# Side-chain substitutions in a minibinder against a Cardinium glutathione peroxidase

The target was a glutathione peroxidase from an unclassified *Candidatus* Cardinium, a member of an enzyme family known for reducing peroxides. Its binding site combined exposed hydrophobic side chains with basic and polar ones, many of them on loops. All structures and binding outcomes described here were computed rather than measured.

Target sequence: MHTNTAKDFSFTLLDGTLFKFSNQDVLVVNTASQCGFARQFNALQELHDRYHAQGFTVLGVSSQSFRKQEFDQPCEIAAAIKNKCNRVTFPITQLAAVRGKSIHPFYAWAATQVSLLGRPKWNFHKYLIGKDGRCITWFSSVTDPLAPNVIDAVEAALANQ

Starting binder sequence: MLTRKELRKKIKKIERNFMKGAMKAAEEGVDDEELVDKMNEDFEEVYPNIDNDPEIAKKIEKLEKKAEKVLKKIKKIQKKRKQ

Predicted starting complex, target first:
């Protein structure tokens, strides 16, 4: 019987190419460049730099779902992120809804993998997706990407084959 | 912009309101999603006021985890009542 994993879904990146979940551990973060939490872009890049060579990727999912704190167009989104962190190299998607009627299929699936409180409540909510496409855990919008619990979870995921 | 003291008060109020709703849900079978939606509305009023404050962030994380445990208990109670 086929069971859905994150590998069944994709995102369109800012440059129009597709991101697909593969044999990497992925931290999926719904981002908004006009949010006060946009300062987390620097910590997300540091997390990405630290672990990317070991098979880890940060995926920033551009979203207007919370107070419309993101621009409409991919070029505007790219420029705004560059102003917050000029060295971002992890993939960033075009706009996707993380809640509501138009919710992106990945987020609709992820919502079934966690408790009701593990769903996105604000910008910079985080899902950790394992190499096998399963949802390992979630982290709150207020959790710093470099917090010990995030680091421990990423390292544990990397150690798991 | 809210002070740390004001944010602590708002977080405590969110917790109290959630716990009252949880008791009602356990006793009367109110929908879990309605309870969480109300809490999420309350959080949306707090999140814009949070600066990079580790104390407040930790309080929010603890409240989220506590609420998760309470929701699991409500599910068990409601399941037993229907059996």
């Amino acid at each position: 019987m086929h069971t859905n994993t994150a590998k069944d879904f994709s995102f369109t990146l800012l440059d129009g190419t597709l991101f697909k979940f593969s044999n990497q551990d992925v931290l999926v973060v719904n981002t908004a460049s006009q949010c006060g939490f946009a300062r987390q872009f620097n910590a997300l890049q540091e997390l990405h730099d630290r672990y990317h060579a070991q098979g880890f990727t940060v995926l920033g999912v551009s979203s207007q779902s919370f107070r419309k704190q993101e621009f409409d167009q991919p070029c505007e989104i790219a420029a705004a992120i560059k102003n917050k962190c000029n060295r971002v190299t992890f993939p960033i998607t075009q706009l996707a809804a993380v809640r509501g009627k138009s919710i992106h299929p990945f987020y609709a699936w992820a919502a079934t993998q966690v408790s009701l409180l593990g769903r996105p409540k604000w910008n910079f909510h985080k899902y950790l997706i394992g190499k096998d496409g399963r949802c390992i855990t979630w982290f709150s919008s207020v959790t710093d990407p470099l917090a010990p619990n995030v680091i421990d979870a990423v390292e544990a995921a990397l150690a798991n084959q | 912009m809210l002070t740390r003291k004001e944010l602590r008060k708002k977080i405590k109020k969110i917790e109290r309101n959630f716990m009252k709703g949880a008791m009602k849900a356990a006793e009367e079978g109110v929908d879990d999603e309605e309870l969480v939606d109300k809490m999420n509305e309350d959080f949306e009023e707090v999140y814009p006021n949070i600066d990079n404050d580790p104390e407040i962030a930790k309080k929010i994380e603890k409240l989220e985890k506590k609420a998760e445990k309470v929701l699991k208990k409500i599910k068990k109670i409601q399941k037993k009542r229907k059996q």

The 83-residue helical binder lay against the site through helices 2 and 3 and their connecting loop. Each mutant was built on, and compared with, the best design so far, called the working design.

## 1. N40->W/N52->F/E68->M

Binder N40 (helix 2) rested against target K121, and loop residue N52 against target R39. Binder E68 (helix 3) hydrogen-bonded to target S115 and W138.

The predicted outcome was a loss of binding, and the starting design was retained. W40 spread across target L116, L117, R119 and K121, while F52 met target G36 and R39. M68 touched target L117 and W138 without the hydrogen bonds, whose loss may have outweighed the added hydrophobic contact.

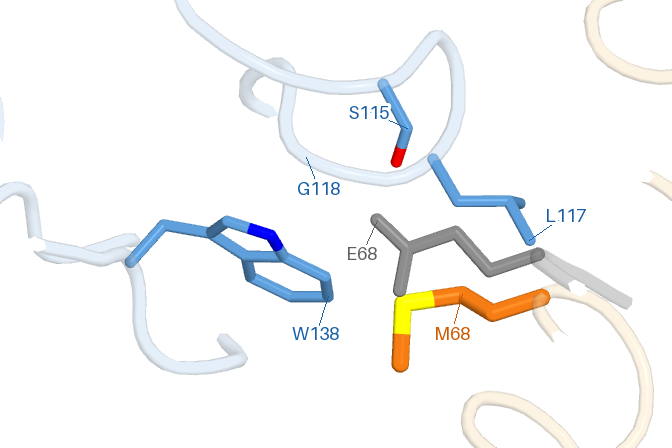
E68->M beside target S115, L117 and W138, with the old side chain gray, the new one orange and target residues blue. Dashes in these pictures mark polar contacts in a single prediction; a bond that most other predictions lack is treated as absent in the text.

## 2. E68->D

This substitution shortened the binder acid that bridged target S115 and W138.

The mutant was modelled to bind about equally well and was not kept. D68 still hydrogen-bonded to target S115 but merely rested against W138, suggesting that the W138 hydrogen bond was dispensable.

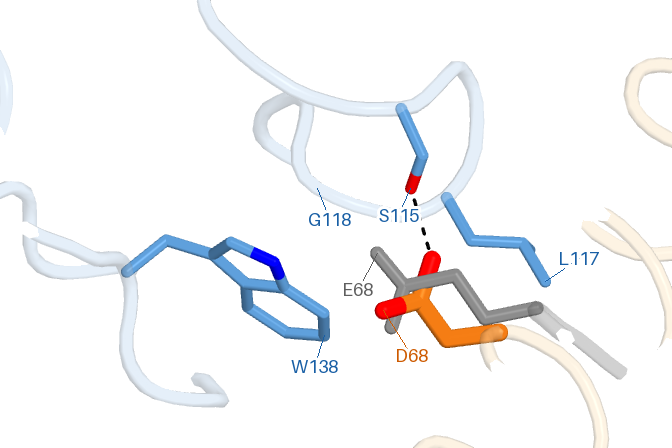
E68->D beside target S115, L117 and W138.

## 3. Y47->H/N52->L/E68->Q

Binder Y47 (helix 2) nestled among target F37, K121, W122 and V142. It was replaced along with N52, beside target R39, and E68, beside target S115 and W138.

With these substitutions, the binder was predicted to grip far worse, and they were discarded. The complex could not be modelled reliably, leaving the new contacts unknown. A smaller, more polar histidine might fill the tyrosine's largely hydrophobic niche poorly, but its effect was not isolated.

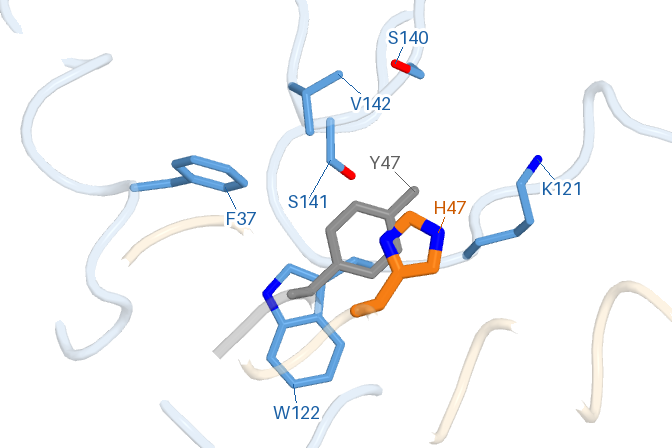
Y47->H with target F37, K121, W122 and V142.

## 4. M39->F/E68->D/L71->E

Binder M39 (helix 2) only grazed target L117, which binder L71 (helix 3) contacted directly. Binder E68 again started from its hydrogen bonds to target S115 and W138.

The mutant gained predicted affinity and became the working design. F39 settled against target L117, E71 reached both target L116 and L117, and D68 kept the S115 hydrogen bond while touching L117 and W138. Binder A57 lost contact with target V142. Fuller enclosure of the target's leucines was a plausible explanation. Since E68->D alone had been neutral, the gain probably required at least one of the other substitutions.

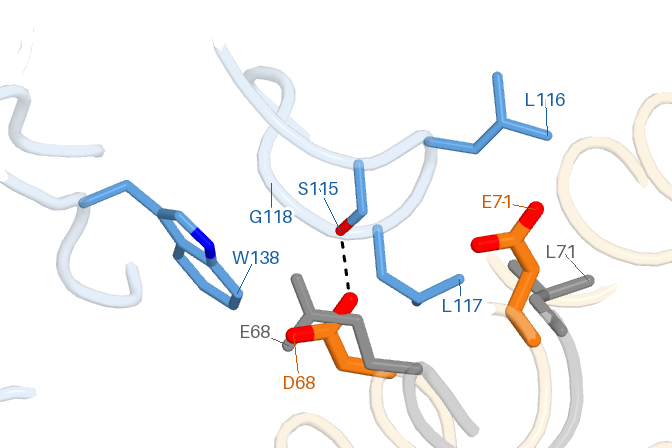
E68->D and L71->E with target S115, L116, L117 and W138.

## 5. D32->N/E33->Q/I50->P

On binder helix 2, D32 brushed target L116 and E33 leaned against it. Binder loop residue I50 contacted target F37.

The predicted effect was weaker binding, so the working design stood. N32 and Q33 were only marginally in contact, and P50 had no stable partner. Binder N52 also left target R39, and binder E61 lost a hydrogen bond to target N149. Proline may have uncovered F37 and distorted the loop, although removing the two negative charges could also have contributed.

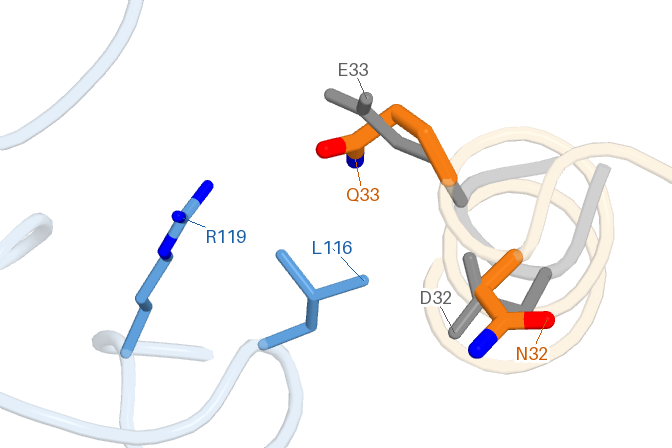
D32->N and E33->Q near target L116 and R119.

## 6. D32->M

Here binder D32, at the fringe of target L116, was changed alone.

In the predictions, this mutant outperformed the working design and replaced it. M32 still only skimmed L116, so its own contacts did not explain the gain. Elsewhere, binder F18 (helix 1) reached target L117, and binder E71 gained contact with target S115 and a hydrogen bond to the L116 backbone. Methionine may have subtly altered how the helices sat around the leucines.

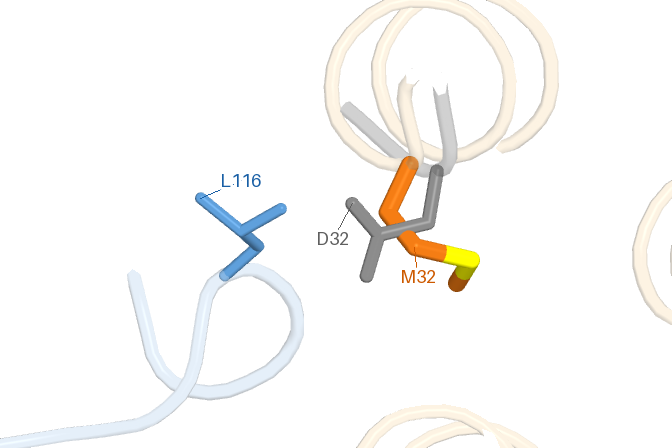
D32->M near target L116.

## 7. P48->A/I50->M/K82->N

Binder P48, at the end of helix 2, touched target W122, and binder I50 touched target F37. K82, near the binder's C-terminus, had no lasting target contact.

The computed outcome was a gain in binding, and all three substitutions were carried forward. A48 and M50 kept their predecessors' partners, and N82 stayed free. Binder Y47 exchanged its contact with target K121 for one with S141 and a hydrogen bond to S140. Binder E44 replaced a backbone hydrogen bond to target R67 with a salt bridge. Removing proline may have relaxed the helix and repositioned these residues, though no substitution could be credited individually.

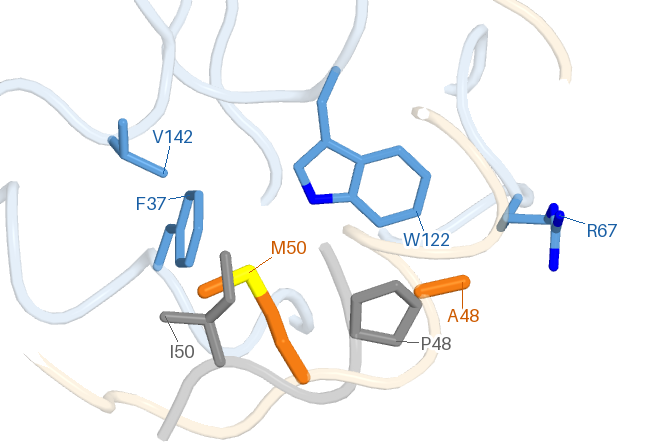
P48->A and I50->M with target F37, R67, W122 and V142.

## 8. D51->G

Binder loop residue D51 had originally formed a salt bridge with target R39, but had no persistent contact in the working design.

The mutant was expected to bind much as before and was set aside. G51 only grazed target F37, and binder E61 gained contact with target V142. The aspartate apparently contributed little by this stage.

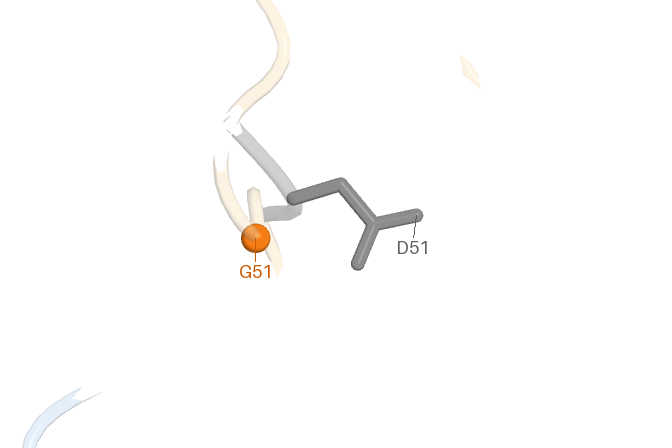
D51->G, with no target residue close enough to be drawn.

## 9. R8->K

Binder R8, on helix 1, made no sustained contact with the target.

With lysine there, the modelled grip was about the same, and the substitution was not adopted. K8 likewise had no partner, as might be expected of a charge-preserving exchange outside the interface.

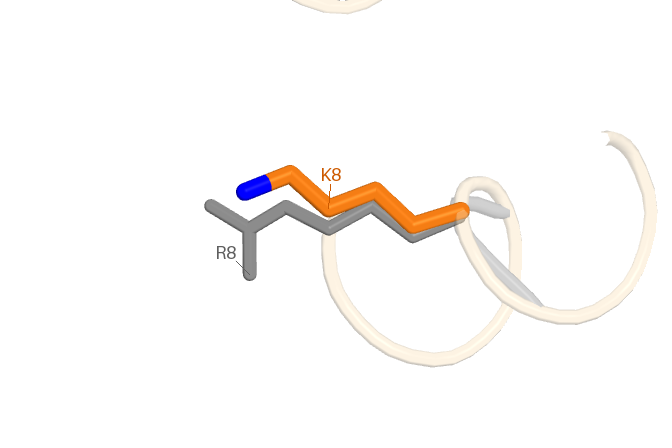
R8->K, with no target residue near enough to appear.

## 10. E45->K/I60->V/V70->T

Binder E45 (helix 2) formed a salt bridge with target R67. On binder helix 3, I60 contacted target V142, whereas V70 had no regular partner.

The mutant kept its predicted affinity, leaving the working design in place. K45 scarcely met R67, V60 still reached V142, and T70 remained free. Binder D68 and E71 lost contact with target L117, but binder E61 reached target V142 and binder E64 formed a salt bridge with target K121. These changes may have offset one another.

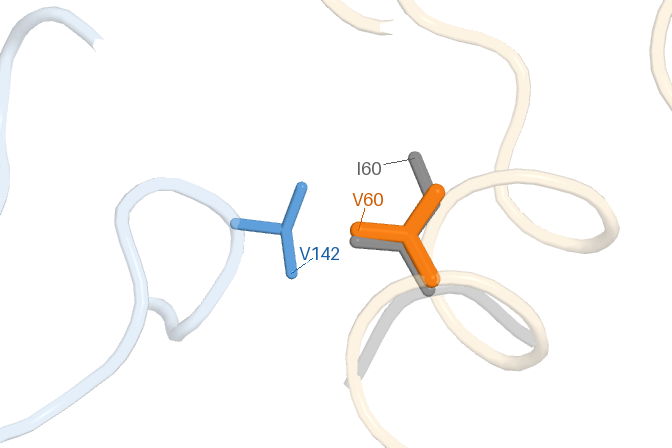
I60->V beside target V142.

## 11. F18->A/N40->S/E44->R

Binder F18 touched target L117, and binder N40 touched target K121. Binder E44 (helix 2) lay against target W122 and formed salt bridges with target R67 and R99.

Binding was predicted to weaken, and the mutant was rejected. A18 no longer reached L117, while S40 stayed against K121. R44 contacted target F66 and W122 and hydrogen-bonded to the K121 backbone, but lost the salt bridges and placed a positive charge near R99. Binder Y47 also lost its hydrogen bond to target S140. Charge reversal and reduced cover of L117 were both plausible causes.

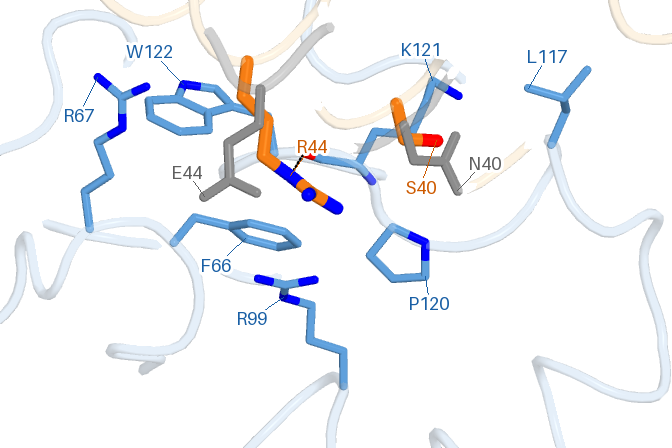
N40->S and E44->R with target F66, R67, R99, K121 and W122.

## 12. E44->R/E61->K/D68->N

Binder E44, paired with target R67 and R99, was replaced alongside two acids on helix 3. Binder E61 hydrogen-bonded to target T143, while binder D68 hydrogen-bonded to target S115 and touched L117 and W138.

The mutant underperformed the working design in the predictions and was dropped. R44 again sat near the like charge of target R99. K61 touched target V142 but lost the T143 hydrogen bond, and N68 retained only its bond to S115. The recurring predicted loss with R44 suggested that this basic patch preferred an acid, although neither mutant tested it alone.

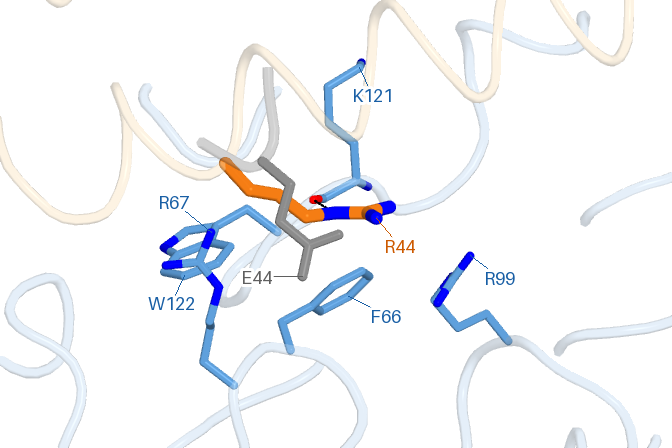
E44->R with target F66, R67, R99, K121 and W122.

## 13. M1->G/G29->N/N40->S

Binder M1 and G29 occupied loops without stable target contacts, while binder N40 lay against target K121.

The computed outcome was no real change in binding, and nothing was carried forward. G1 and N29 remained unengaged, and S40 preserved the K121 contact, though binder Y47 lost its hydrogen bond to target S140. Serine thus seemed tolerated, making it an unlikely cause of the predicted loss in mutant 11.

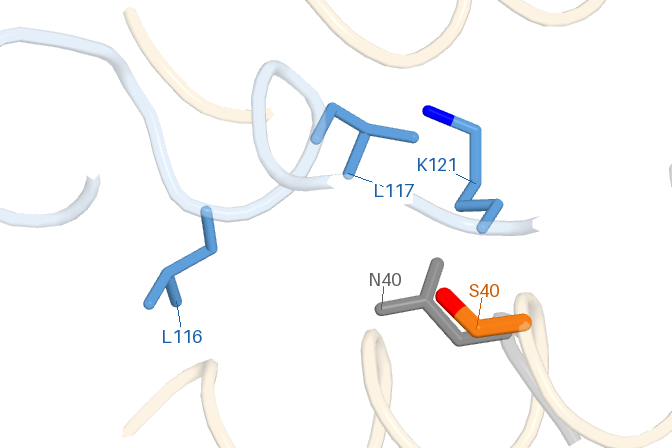
N40->S with target L116, L117 and K121.

## 14. N52->G

This substitution removed the binder loop side chain that rested on target R39.

The mutant was modelled to bind about as well and was not retained. G52 only brushed target F37 and R39, implying that the asparagine contact added little.

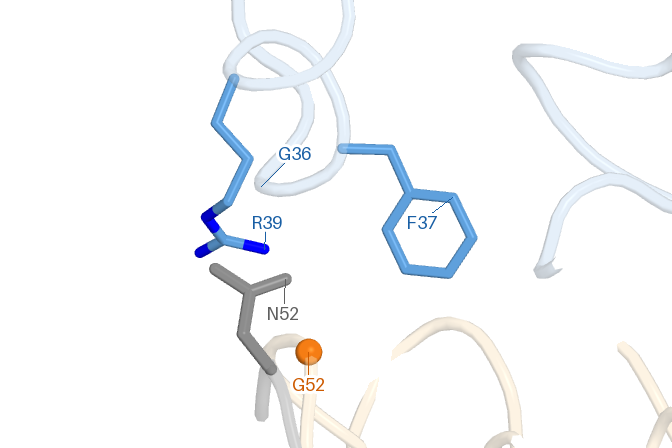
N52->G near target G36, F37 and R39.

## 15. N52->D/K72->Q/K75->Q

Binder N52 contacted target R39. On binder helix 3, K72 grazed target S115 and K75 lay against target L116.

With these substitutions, the predicted grip was essentially unchanged, and the working design was kept. D52 formed a salt bridge with R39, but Q72 had no partner and Q75 hardly reached L116. Binder A67, D68 and E71 also lost contact with target L117. The new ion pair may have been worth little, or been cancelled by these losses.

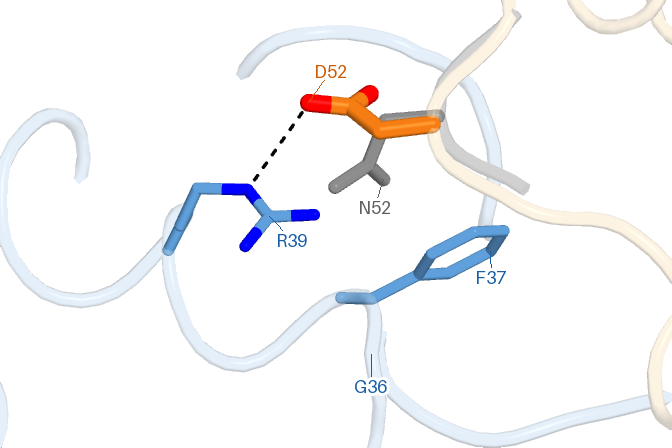
N52->D near target G36, F37 and R39.

## The final design and the target's preferences

The best design was mutant 7, carrying D32->M/M39->F/P48->A/I50->M/E68->D/L71->E/K82->N. It had a confidently modelled interface and was predicted to bind far better than the starting design.

Final binder sequence: MLTRKELRKKIKKIERNFMKGAMKAAEEGVDMEELVDKFNEDFEEVYANMDNDPEIAKKIEKLEKKADKVEKKIKKIQKKRNQ

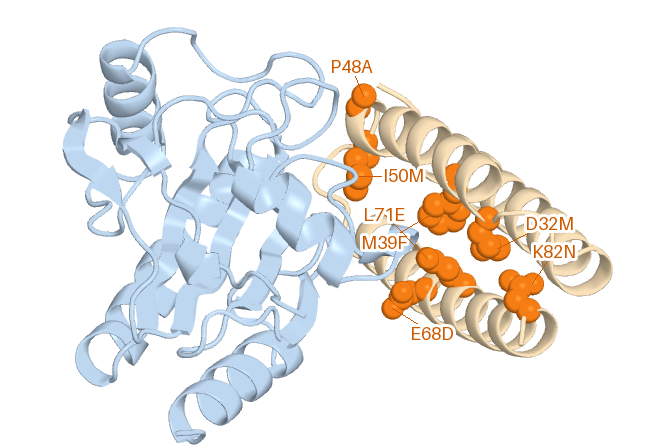
The final complex, with the target pale blue, the binder pale orange and side chains differing from the start as orange spheres.

The predictions favored enclosing target L116 and L117, chiefly with the nonpolar binder residues F18, V36, F39 and A67. Binder D68 and E71 added hydrogen bonds to target S115 and the leucine backbones, respectively. Methionine was preferred to aspartate at binder position 32, apparently for indirect reasons.

At the other hydrophobic patch, the favored arrangement placed the large aromatic binder Y47 among target F37, W122 and V142, supported by nonpolar residues at binder positions 48, 50, 57 and 60. An acid at binder position 44 complemented target R67 and R99, while binder E61 and E64 hydrogen-bonded to target T143 and S140. Binder positions 51 and 52 tolerated glycine, and position 40 accepted a small polar residue.

The clearest choices to avoid were arginine at binder position 44, histidine at 47 and proline at 50. Replacing the acid at 68 with a neutral residue also consistently accompanied weaker predicted binding. Each of these cautions came from combined substitutions and therefore remained an inference.